Nanobody design against a probable archaeal thymidylate kinase

Target sequence: MLLVIEGPDKAGKSTQARMLNDTLTRMGYRCAMMSFPDYSTPIGKEIEAFLRGERDYPLQVKHMLLSANRWEKKDEVERLLASNDVVILNRYYQSNIVYGIANGLDMQWLEMLDRCLPKEDLVIVLHVTAEIALERARLNAMHRDMFESVELLKRVSLLYLELAGRYGWVVVDGGRGVEEVHRDVLSITLKHIQDKA

Starting nanobody, numbered sequentially along the chain like the target: QVQLVESGGGLVQAGGSLRLSCAASGFEDIKYFIHWYRQAPGKEREWVAAISDRNGSTHYADSVKGRFTISRDNAKNTVYLQMNSLKPEDTAVYYCNVRVILALLFKLDYWGQGTQVTVSS

Predicted starting complex, target first:
């Protein structure tokens, strides 16, 4: 089963993925985790180079590199699926679609970049407001450049909800306590495991 | 809250050394990079060195490679720029920068106030 955990920055994706993996393992499931972007690969190092400012690429190239970073790990995802009951992805191509649209790119073009990658069985979106994300990040909201960041975070948060309705992604309120969120993520996951059985 | 405090600038003779410090806090659990930039009088701000948040990989501009070393003490939340074999052309205001990455691709830059380095011939 391929499970994707998605959501805006500071939604708790890494924490929830780790907690889910640990709980399923204690229940006797074989589990594996991966994250995207994977900065450790040759393409991942190029992504870090442009994020660091060493390179300057057009927006489309940045999204193609993010897609290529997923494609270079296709065989690893398939290998993990063959040897595990559950494979948990912290972000997948859904991130590229959400953030690409937020940056003004065409939806159909973004969808095509990742077409024919391993199909996920379940996408869980951890929803948080921009206000909660900023509070969790401890970033100074009064910073001059922060206004644009707040508007981008708001747009991303709303896009995750809109696209969840469009694509059938399951939305979980990520603004609650860590254990409350975990219980819902676990319940949804177990239901899908049973339905696929 | 992100806070940047630079220190260690001053006057030094050519061939000498200085160590700049940047105390940088408030960006735990966020993708980020720490840079040193410099700006000489009448010139544009130029990049000098970078250190990554994950594996501590270091990167240098060609003009300082082999002479400058960037390092980090995570326990003190402090980044250092060791400047050796200083030349008069290294004279500039040196800035610490933290580049935070949001929404996969959005860059948010935090700048220090700068510290003057003057290399006399």
């Amino acid at each position: 089963m391929l499970l994707v955990i998605e959501g805006p920055d500071k939604a708790g994706k890494s924490t929830q993925a780790r907690m889910l993996n640990d709980t399923l393992t204690r229940m006797g499931y074989r589990c594996a985790m991966m994250s995207f972007p994977d900065y450790s690969t040759p393409i991942g190092k190029e992504i870090e180079a442009f994020l660091r400012g060493e390179r300057d690429y057009p927006l489309q190239v940045k999204h193609m590199l993010l897609s290529a970073n997923r494609w270079e790990k296709k065989d690893e995802v398939e290998r993990l699926l063959a040897s595990n009951d559950v494979v948990i992805l912290n972000r997948y191509y859904q991130s590229n679609i959400v953030y690409g649209i937020a940056n003004g790119l065409d939806m159909q073009w973004l969808e095509m970049l990742d077409r024919c990658l391993p199909k996920e069985d379940l996408v869980i979106v951890l929803h948080v407001t921009a206000e909660i994300a900023l509070e969790r990040a401890r970033l100074n909201a009064m910073h001059r450049d922060m206004f644009e960041s707040v508007e981008l975070l708001k747009r991303v948060s709303l896009l995750y909800l809109e696209l969840a309705g469009r694509y059938g992604w399951v939305v979980v309120d990520g603004g609650r306590g860590v254990e409350e969120v975990h219980r819902d993520v676990l319940s949804i996951t177990l239901k899908h495991i049973q339905d696929k059985a | 809250q992100v806070q940047l405090v630079e220190s260690g600038g001053g006057l030094v003779q050519a061939g000498g050394s200085l160590r700049l410090s940047c105390a940088a806090s408030g960006f735990e659990d966020i993708k980020y990079f720490i840079h040193w930039y410099r700006q000489a009088p009448g010139k544009e701000r130029e990049w000098v060195a970078a250190i990554s948040d994950r594996n501590g990989s270091t990167h240098y501009a060609d003009s300082v490679k082999g002479r400058f070393t960037i390092s980090r003490d995570n326990a003190k939340n402090t980044v250092y720029l060791q400047m050796n074999s200083l030349k008069p052309e290294d004279t500039a205001v040196y800035y610490c920068n933290v580049r935070v990455i949001l929404a996969l691709l959005f860059k948010l830059d935090y700048w220090g106030q700068g510290t003057q380095v003057t290399v006399s011939s």

The structures and binding effects described here were computed, not measured.

1. Per the model, L102I+F106N probably enhanced recognition of the target. In the binder's CDR3, position 102 moved from target Leu139 to Asp9 and Leu153. Asn106 kept target Leu152 but gave up the phenylalanine's contacts with Glu148 and Ser149, suggesting that a large ring was unnecessary there. The pair became the current lead.

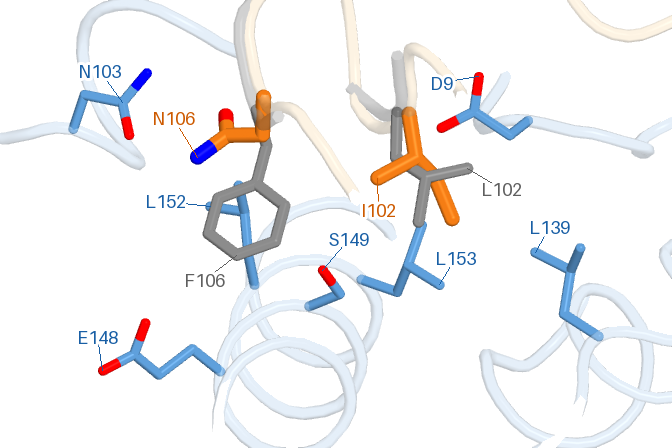
L102I+F106N near target Asp9, Leu139, Leu152 and Leu153, with old side chains gray, new ones orange and target residues blue. These views use one predicted model apiece and draw its polar contacts as dashes; a bond that most other predictions lack is treated as absent in the text.

2. The H35N+S52Q+R99K+D109I variant was predicted to bind worse. CDR1 His35 had packed against target Arg52 and hydrogen-bonded to its backbone, whereas Asn35 only grazed it. Lys99 preserved the arginine's contacts, Gln52 gained a hydrogen bond to target Glu48, and Ile109 made little contact. A looser hold on target Arg52 may have outweighed the new bond.

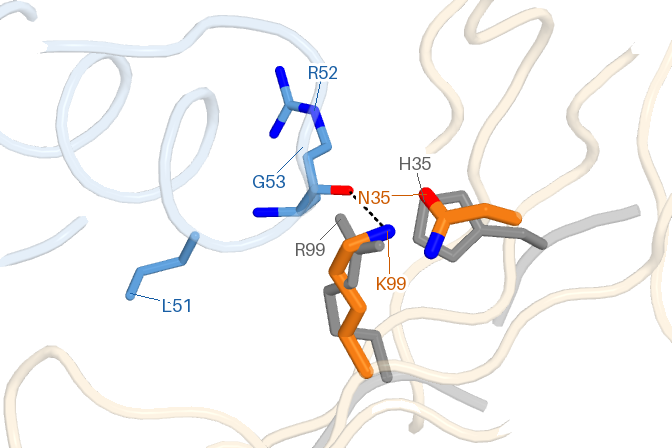
R99K and H35N beside target Leu51, Arg52 and Gly53.

3. Under G26K+L104A+L105R+L108P, predicted binding was much worse, and no reliable complex emerged. The three CDR3 leucines had covered target Pro37, Leu66 and Tyr99 (from 104), Phe50, Lys62, His63 and Leu66 (from 105), and Asp145 and Met146 (from 108). Replacing them together probably removed too much nonpolar packing. Gly26 had only brushed the target.

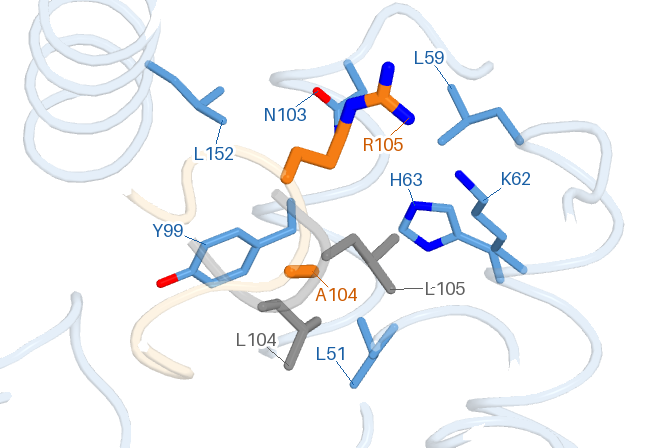
L105R and L104A laid onto the earlier design's pose, near target Lys62, His63 and Tyr99.

4. Modelled binding after D29E+F33Y+A103I+N106D was far weaker, with no dependable pose. Binder Ala103 had sat against target Tyr99 and Leu152, its backbone hydrogen-bonded to Asp9, and isoleucine may have been too bulky there. The added hydroxyl at CDR1 position 33, which had packed against target Glu48, Leu51 and Arg52, or the new charge at 106 could also have contributed.

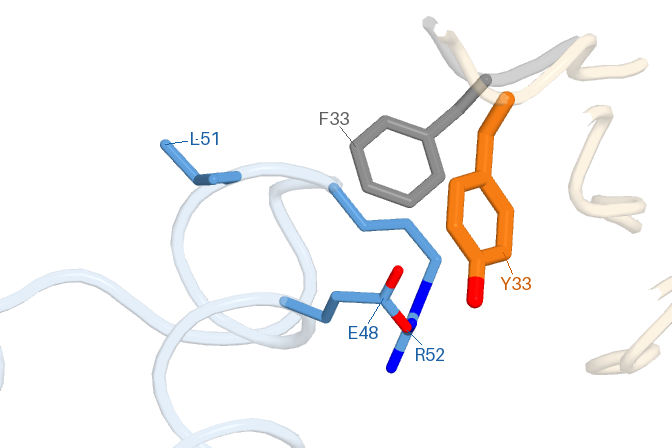
F33Y laid onto the earlier design's pose, beside target Glu48, Leu51 and Arg52.

5. Relative to the current lead, I102Y+A103V was likely very detrimental to binding. The model could not place the binder with confidence. Both mutations enlarged neighboring CDR3 residues that had contacted target Asp9, so crowding was a plausible cause.

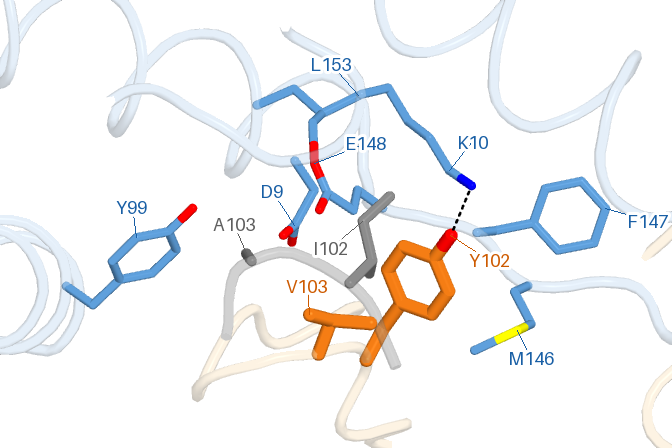
I102Y+A103V near target Asp9, Tyr99 and Leu153.

6. Per the model, A103V+N106K probably impaired recognition severely, again leaving the pose uncertain. Lys106 introduced a charge where asparagine had touched target Leu152. A branched replacement for Ala103 was common to this variant and the previous two, which pointed to limited room beside target Tyr99 without proving it.

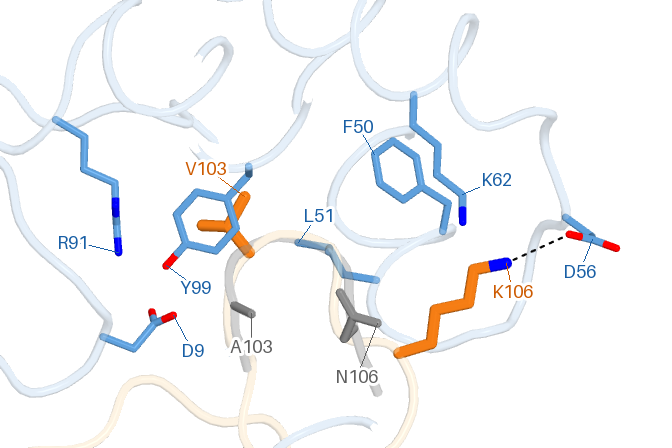
A103V+N106K with target Asp9, Lys62, Arg91 and Tyr99.

7. The I30D+R54E+N55T+L105I variant was predicted to bind better. In CDR1, Asp30 traded packing against target Ala137 for salt bridges with Lys10 and Arg138. In CDR2, Glu54 reached target Tyr39, which Arg54 had not, and Thr55 packed against Tyr39 and Glu48 and hydrogen-bonded to the latter, where asparagine had made only a glancing contact. Ile105 retained target Phe50 and Lys62 but lost His63 and Leu66. The new CDR1 and CDR2 contacts seemed the likeliest source of the gain, and all four mutations entered the current lead.

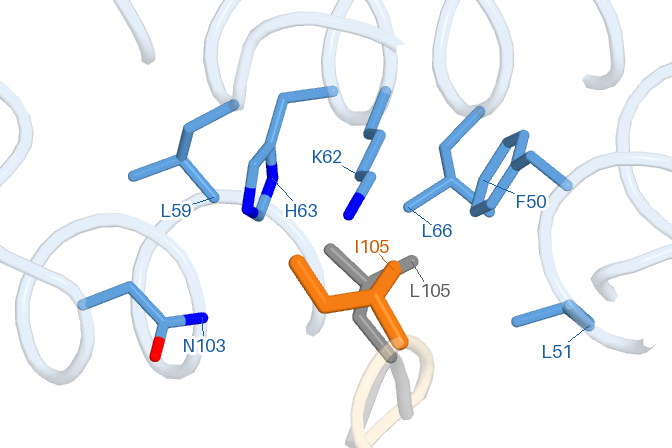
L105I among target Phe50, Lys62, His63 and Leu66.

8. Under T55G+I102D+Y110L, expected binding was much worse, and the model found no convincing complex. Glycine removed the side chain that had bonded to target Glu48. Aspartate put a charge where Ile102 had lain against target Leu139, Ser149 and Leu153, probably a poor fit for that largely nonpolar patch. Tyr110 had been only marginally involved.

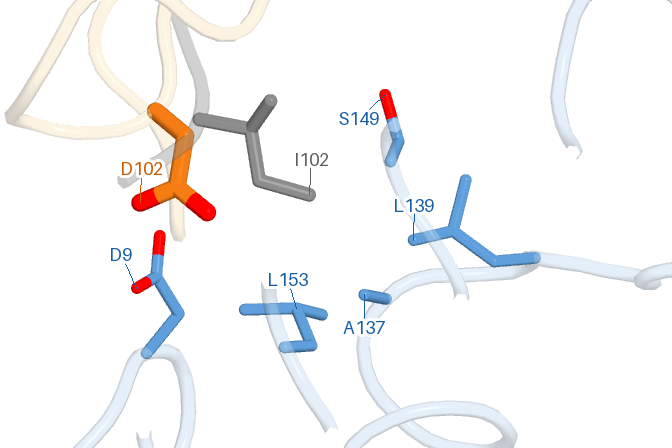
I102D laid onto the earlier design's pose, near target Asp9, Leu139 and Leu153.

9. Predicted binding after T55V+R99P was far weaker, without a trustworthy pose. Valine resembles threonine in shape but lacks a hydroxyl to offer target Glu48. Proline removed the CDR3 arginine that had packed against target Arg52 and bonded to its backbone, and may also have distorted the loop. Either change could have been responsible.

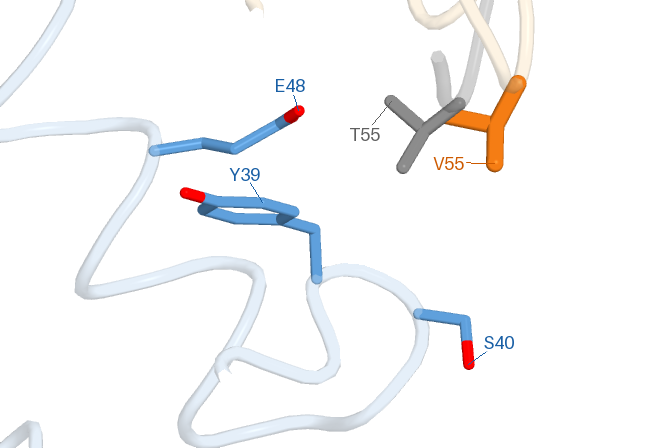
T55V laid onto the earlier design's pose, beside target Tyr39, Ser40 and Glu48.

10. D30Y+K31L+L104G was likely highly detrimental to binding compared with the current lead. Tyr30 packed against target Asp9, Lys10 and Ala137 but lost both salt bridges, although binder Asp29 picked one up with Lys10. Leu31 kept target Tyr39 and lost the salt bridge to Glu48. Gly104 left the site formed by target Arg91, Ser95 and Tyr99 nearly empty, and binder Ile102 lost its contacts with Leu139 and Leu153, suggesting a loosened CDR3.

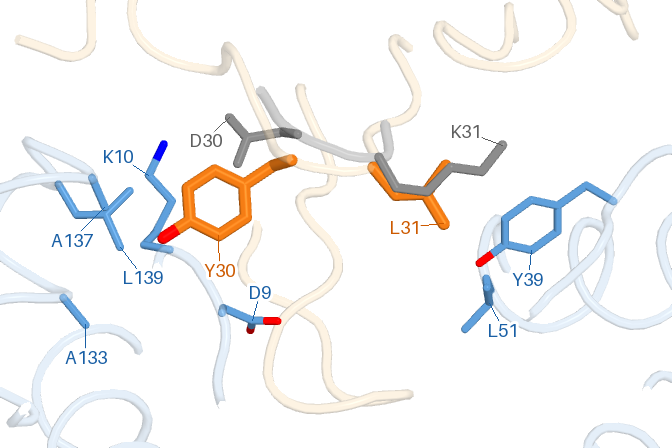
D30Y and K31L near target Asp9, Lys10, Tyr39 and Ala137.

11. Per the model, T55N+L104N probably impaired recognition greatly. Restoring Asn55 gave up the hydrogen bond to target Glu48 and the packing against Tyr39. Asn104 kept only target Tyr99, and binder Ile102 again lost Leu139 and Leu153. Since asparagine at 55 had been tolerated in earlier leads, the polar replacement for Leu104 was the stronger suspect.

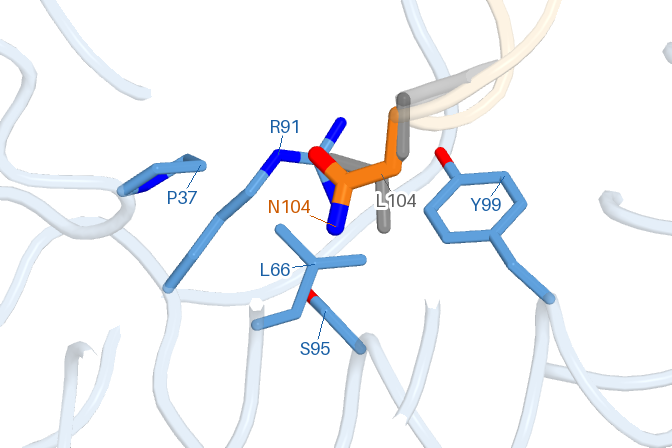
L104N near target Arg91, Ser95 and Tyr99.

12. The E54G+I105R variant was predicted to bind far worse and could not be positioned reliably. Glycine removed the side chain that had touched target Tyr39. Arginine placed a positive charge where Ile105 had packed against target Phe50 and Lys62, so repulsion from that lysine may have contributed both here and in variant 3.

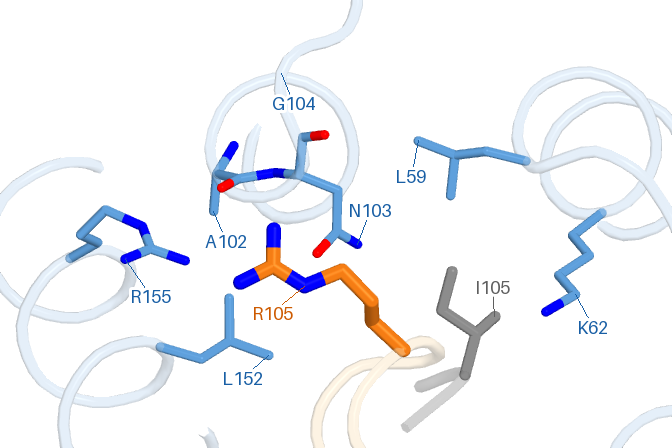
I105R laid onto the earlier design's pose, near target Leu59, Lys62 and Asn103.

13. Under K31L+I34T+D53N, predicted binding was essentially unaffected, and the current lead stayed. Leu31 kept target Tyr39 but lost the salt bridge to Glu48, while Asn53 removed a negative charge close to that same glutamate. The two effects may have cancelled. Position 34 made no steady contact with either side chain.

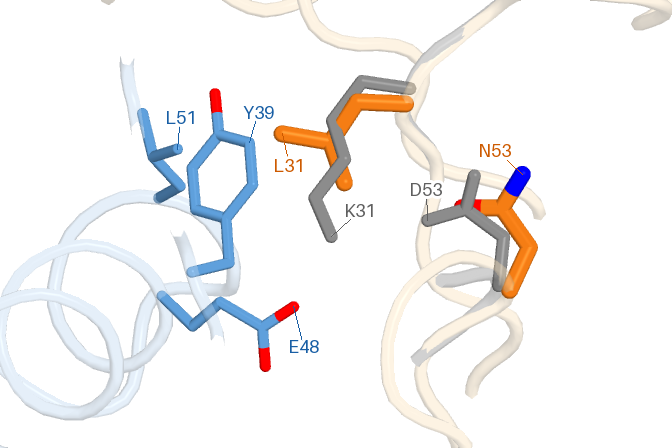
K31L and D53N near target Tyr39, Glu48 and Leu51.

14. Computed binding after K31L+D109H was much weaker, with no credible pose. This time Lys31 was removed while binder Asp53 remained, which may have left its repulsion with target Glu48 uncompensated. Asp109 had made no steady target contact, so the contacts could not explain any effect of the histidine.

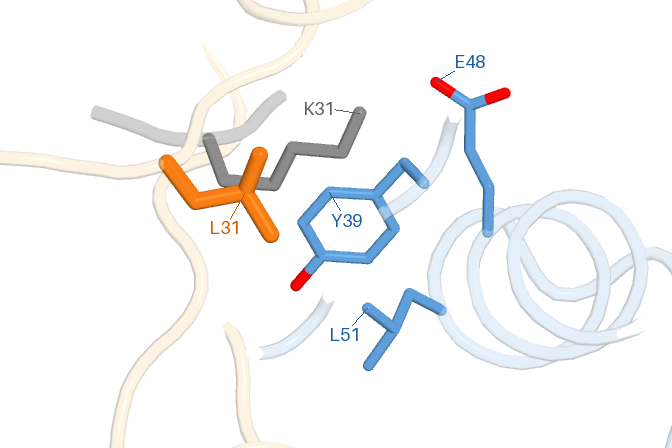
K31L beside target Tyr39, Glu48 and Leu51.

15. Against the current lead, T55S+L108Y was likely detrimental to binding. Ser55 kept a hydroxyl yet only skimmed target Glu48, and binder Ser52 also lost its hydrogen bond to that residue. Threonine's methyl group may have helped to seat this part of CDR2. Tyr108 packed against target Met146 as leucine had, gaining no new partner for its size.

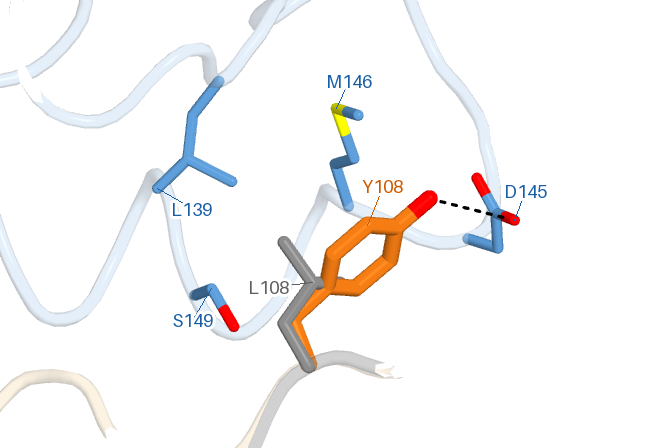
L108Y near target Leu139, Asp145 and Met146.

16. Per the model, Y32H+I34T+L108I probably enhanced recognition. Ile108 kept target Met146 and added Leu139, while binder Ile102 exchanged Ser149 for Asp9. The CDR1 positions 32 and 34 had no steady target contact before or after, so better nonpolar packing at 108 was the most visible explanation, though indirect effects remained possible. All three mutations joined the current lead.

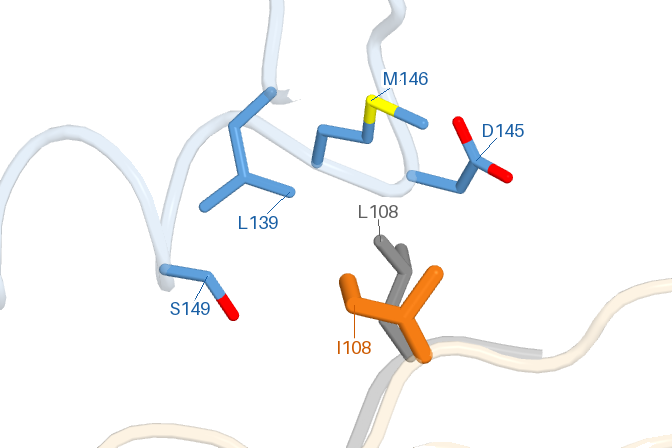
L108I near target Leu139, Asp145 and Met146.

17. The E54H+A103V+L104I+I108L variant was expected to bind far worse, and its pose was unresolved. Leucine at 108 and a residue other than glutamate at 54 had both been tolerated earlier. Suspicion therefore fell on the two adjacent β-branched residues, which may have fitted poorly where Ala103 and Leu104 had met target Asp9, Arg91 and Tyr99.

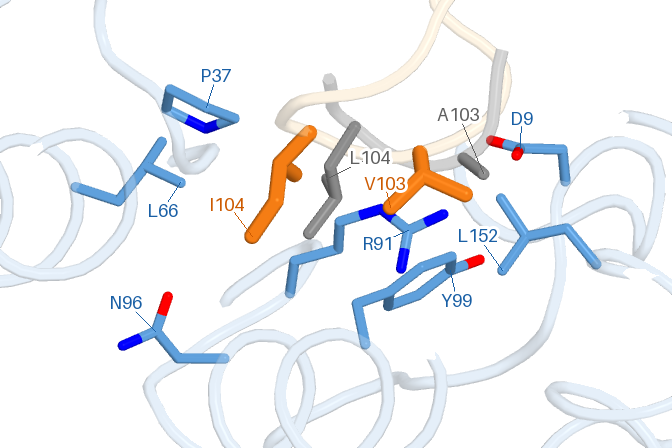
L104I and A103V near target Asp9, Arg91, Tyr99 and Leu152.

The best design was variant 16, carrying I30D+Y32H+I34T+R54E+N55T+L102I+L105I+F106N+L108I. It was predicted to bind far better than the starting nanobody, with a confidently modelled interface.

Final sequence: QVQLVESGGGLVQAGGSLRLSCAASGFEDDKHFTHWYRQAPGKEREWVAAISDETGSTHYADSVKGRFTISRDNAKNTVYLQMNSLKPEDTAVYYCNVRVIIALINKIDYWGQGTQVTVSS

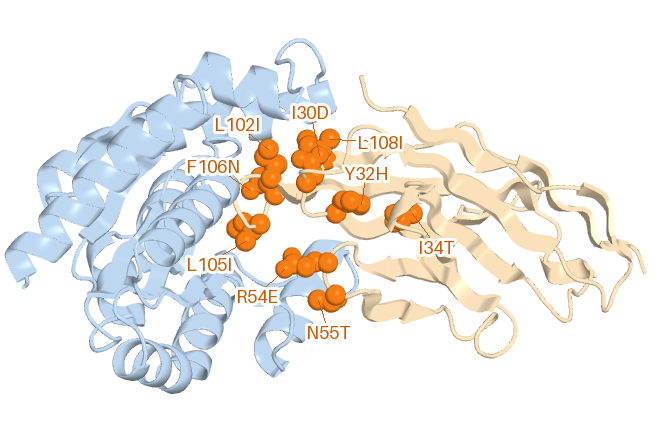
The final complex, with the target pale blue, the binder pale orange and side chains that differ from the start as orange spheres.

The predictions favored a largely aliphatic CDR3: Ile102 against target Asp9, Leu139 and Leu153, Leu104 against Arg91, Ser95 and Tyr99, Ile105 against Phe50 and Lys62, and Ile108 against Leu139 and Met146. They also favored a small Ala103, with its backbone bonded to target Asp9.

Around that core, the preferred binder offered Asp30 to target Lys10, and Lys31 and the hydroxyls of Ser52, Thr55 and Ser57 to target Glu48. Binder Glu54 and Thr55 covered target Tyr39, while Phe33, His35, His59 and Arg99 surrounded target Arg52.

The predictions argued against enlarging binder position 103, replacing Leu104 or Thr55, putting aspartate or tyrosine at 102 or arginine at 105, and removing Lys31 while Asp53 remained. Because every variant combined mutations, each of these single-position preferences is an inference.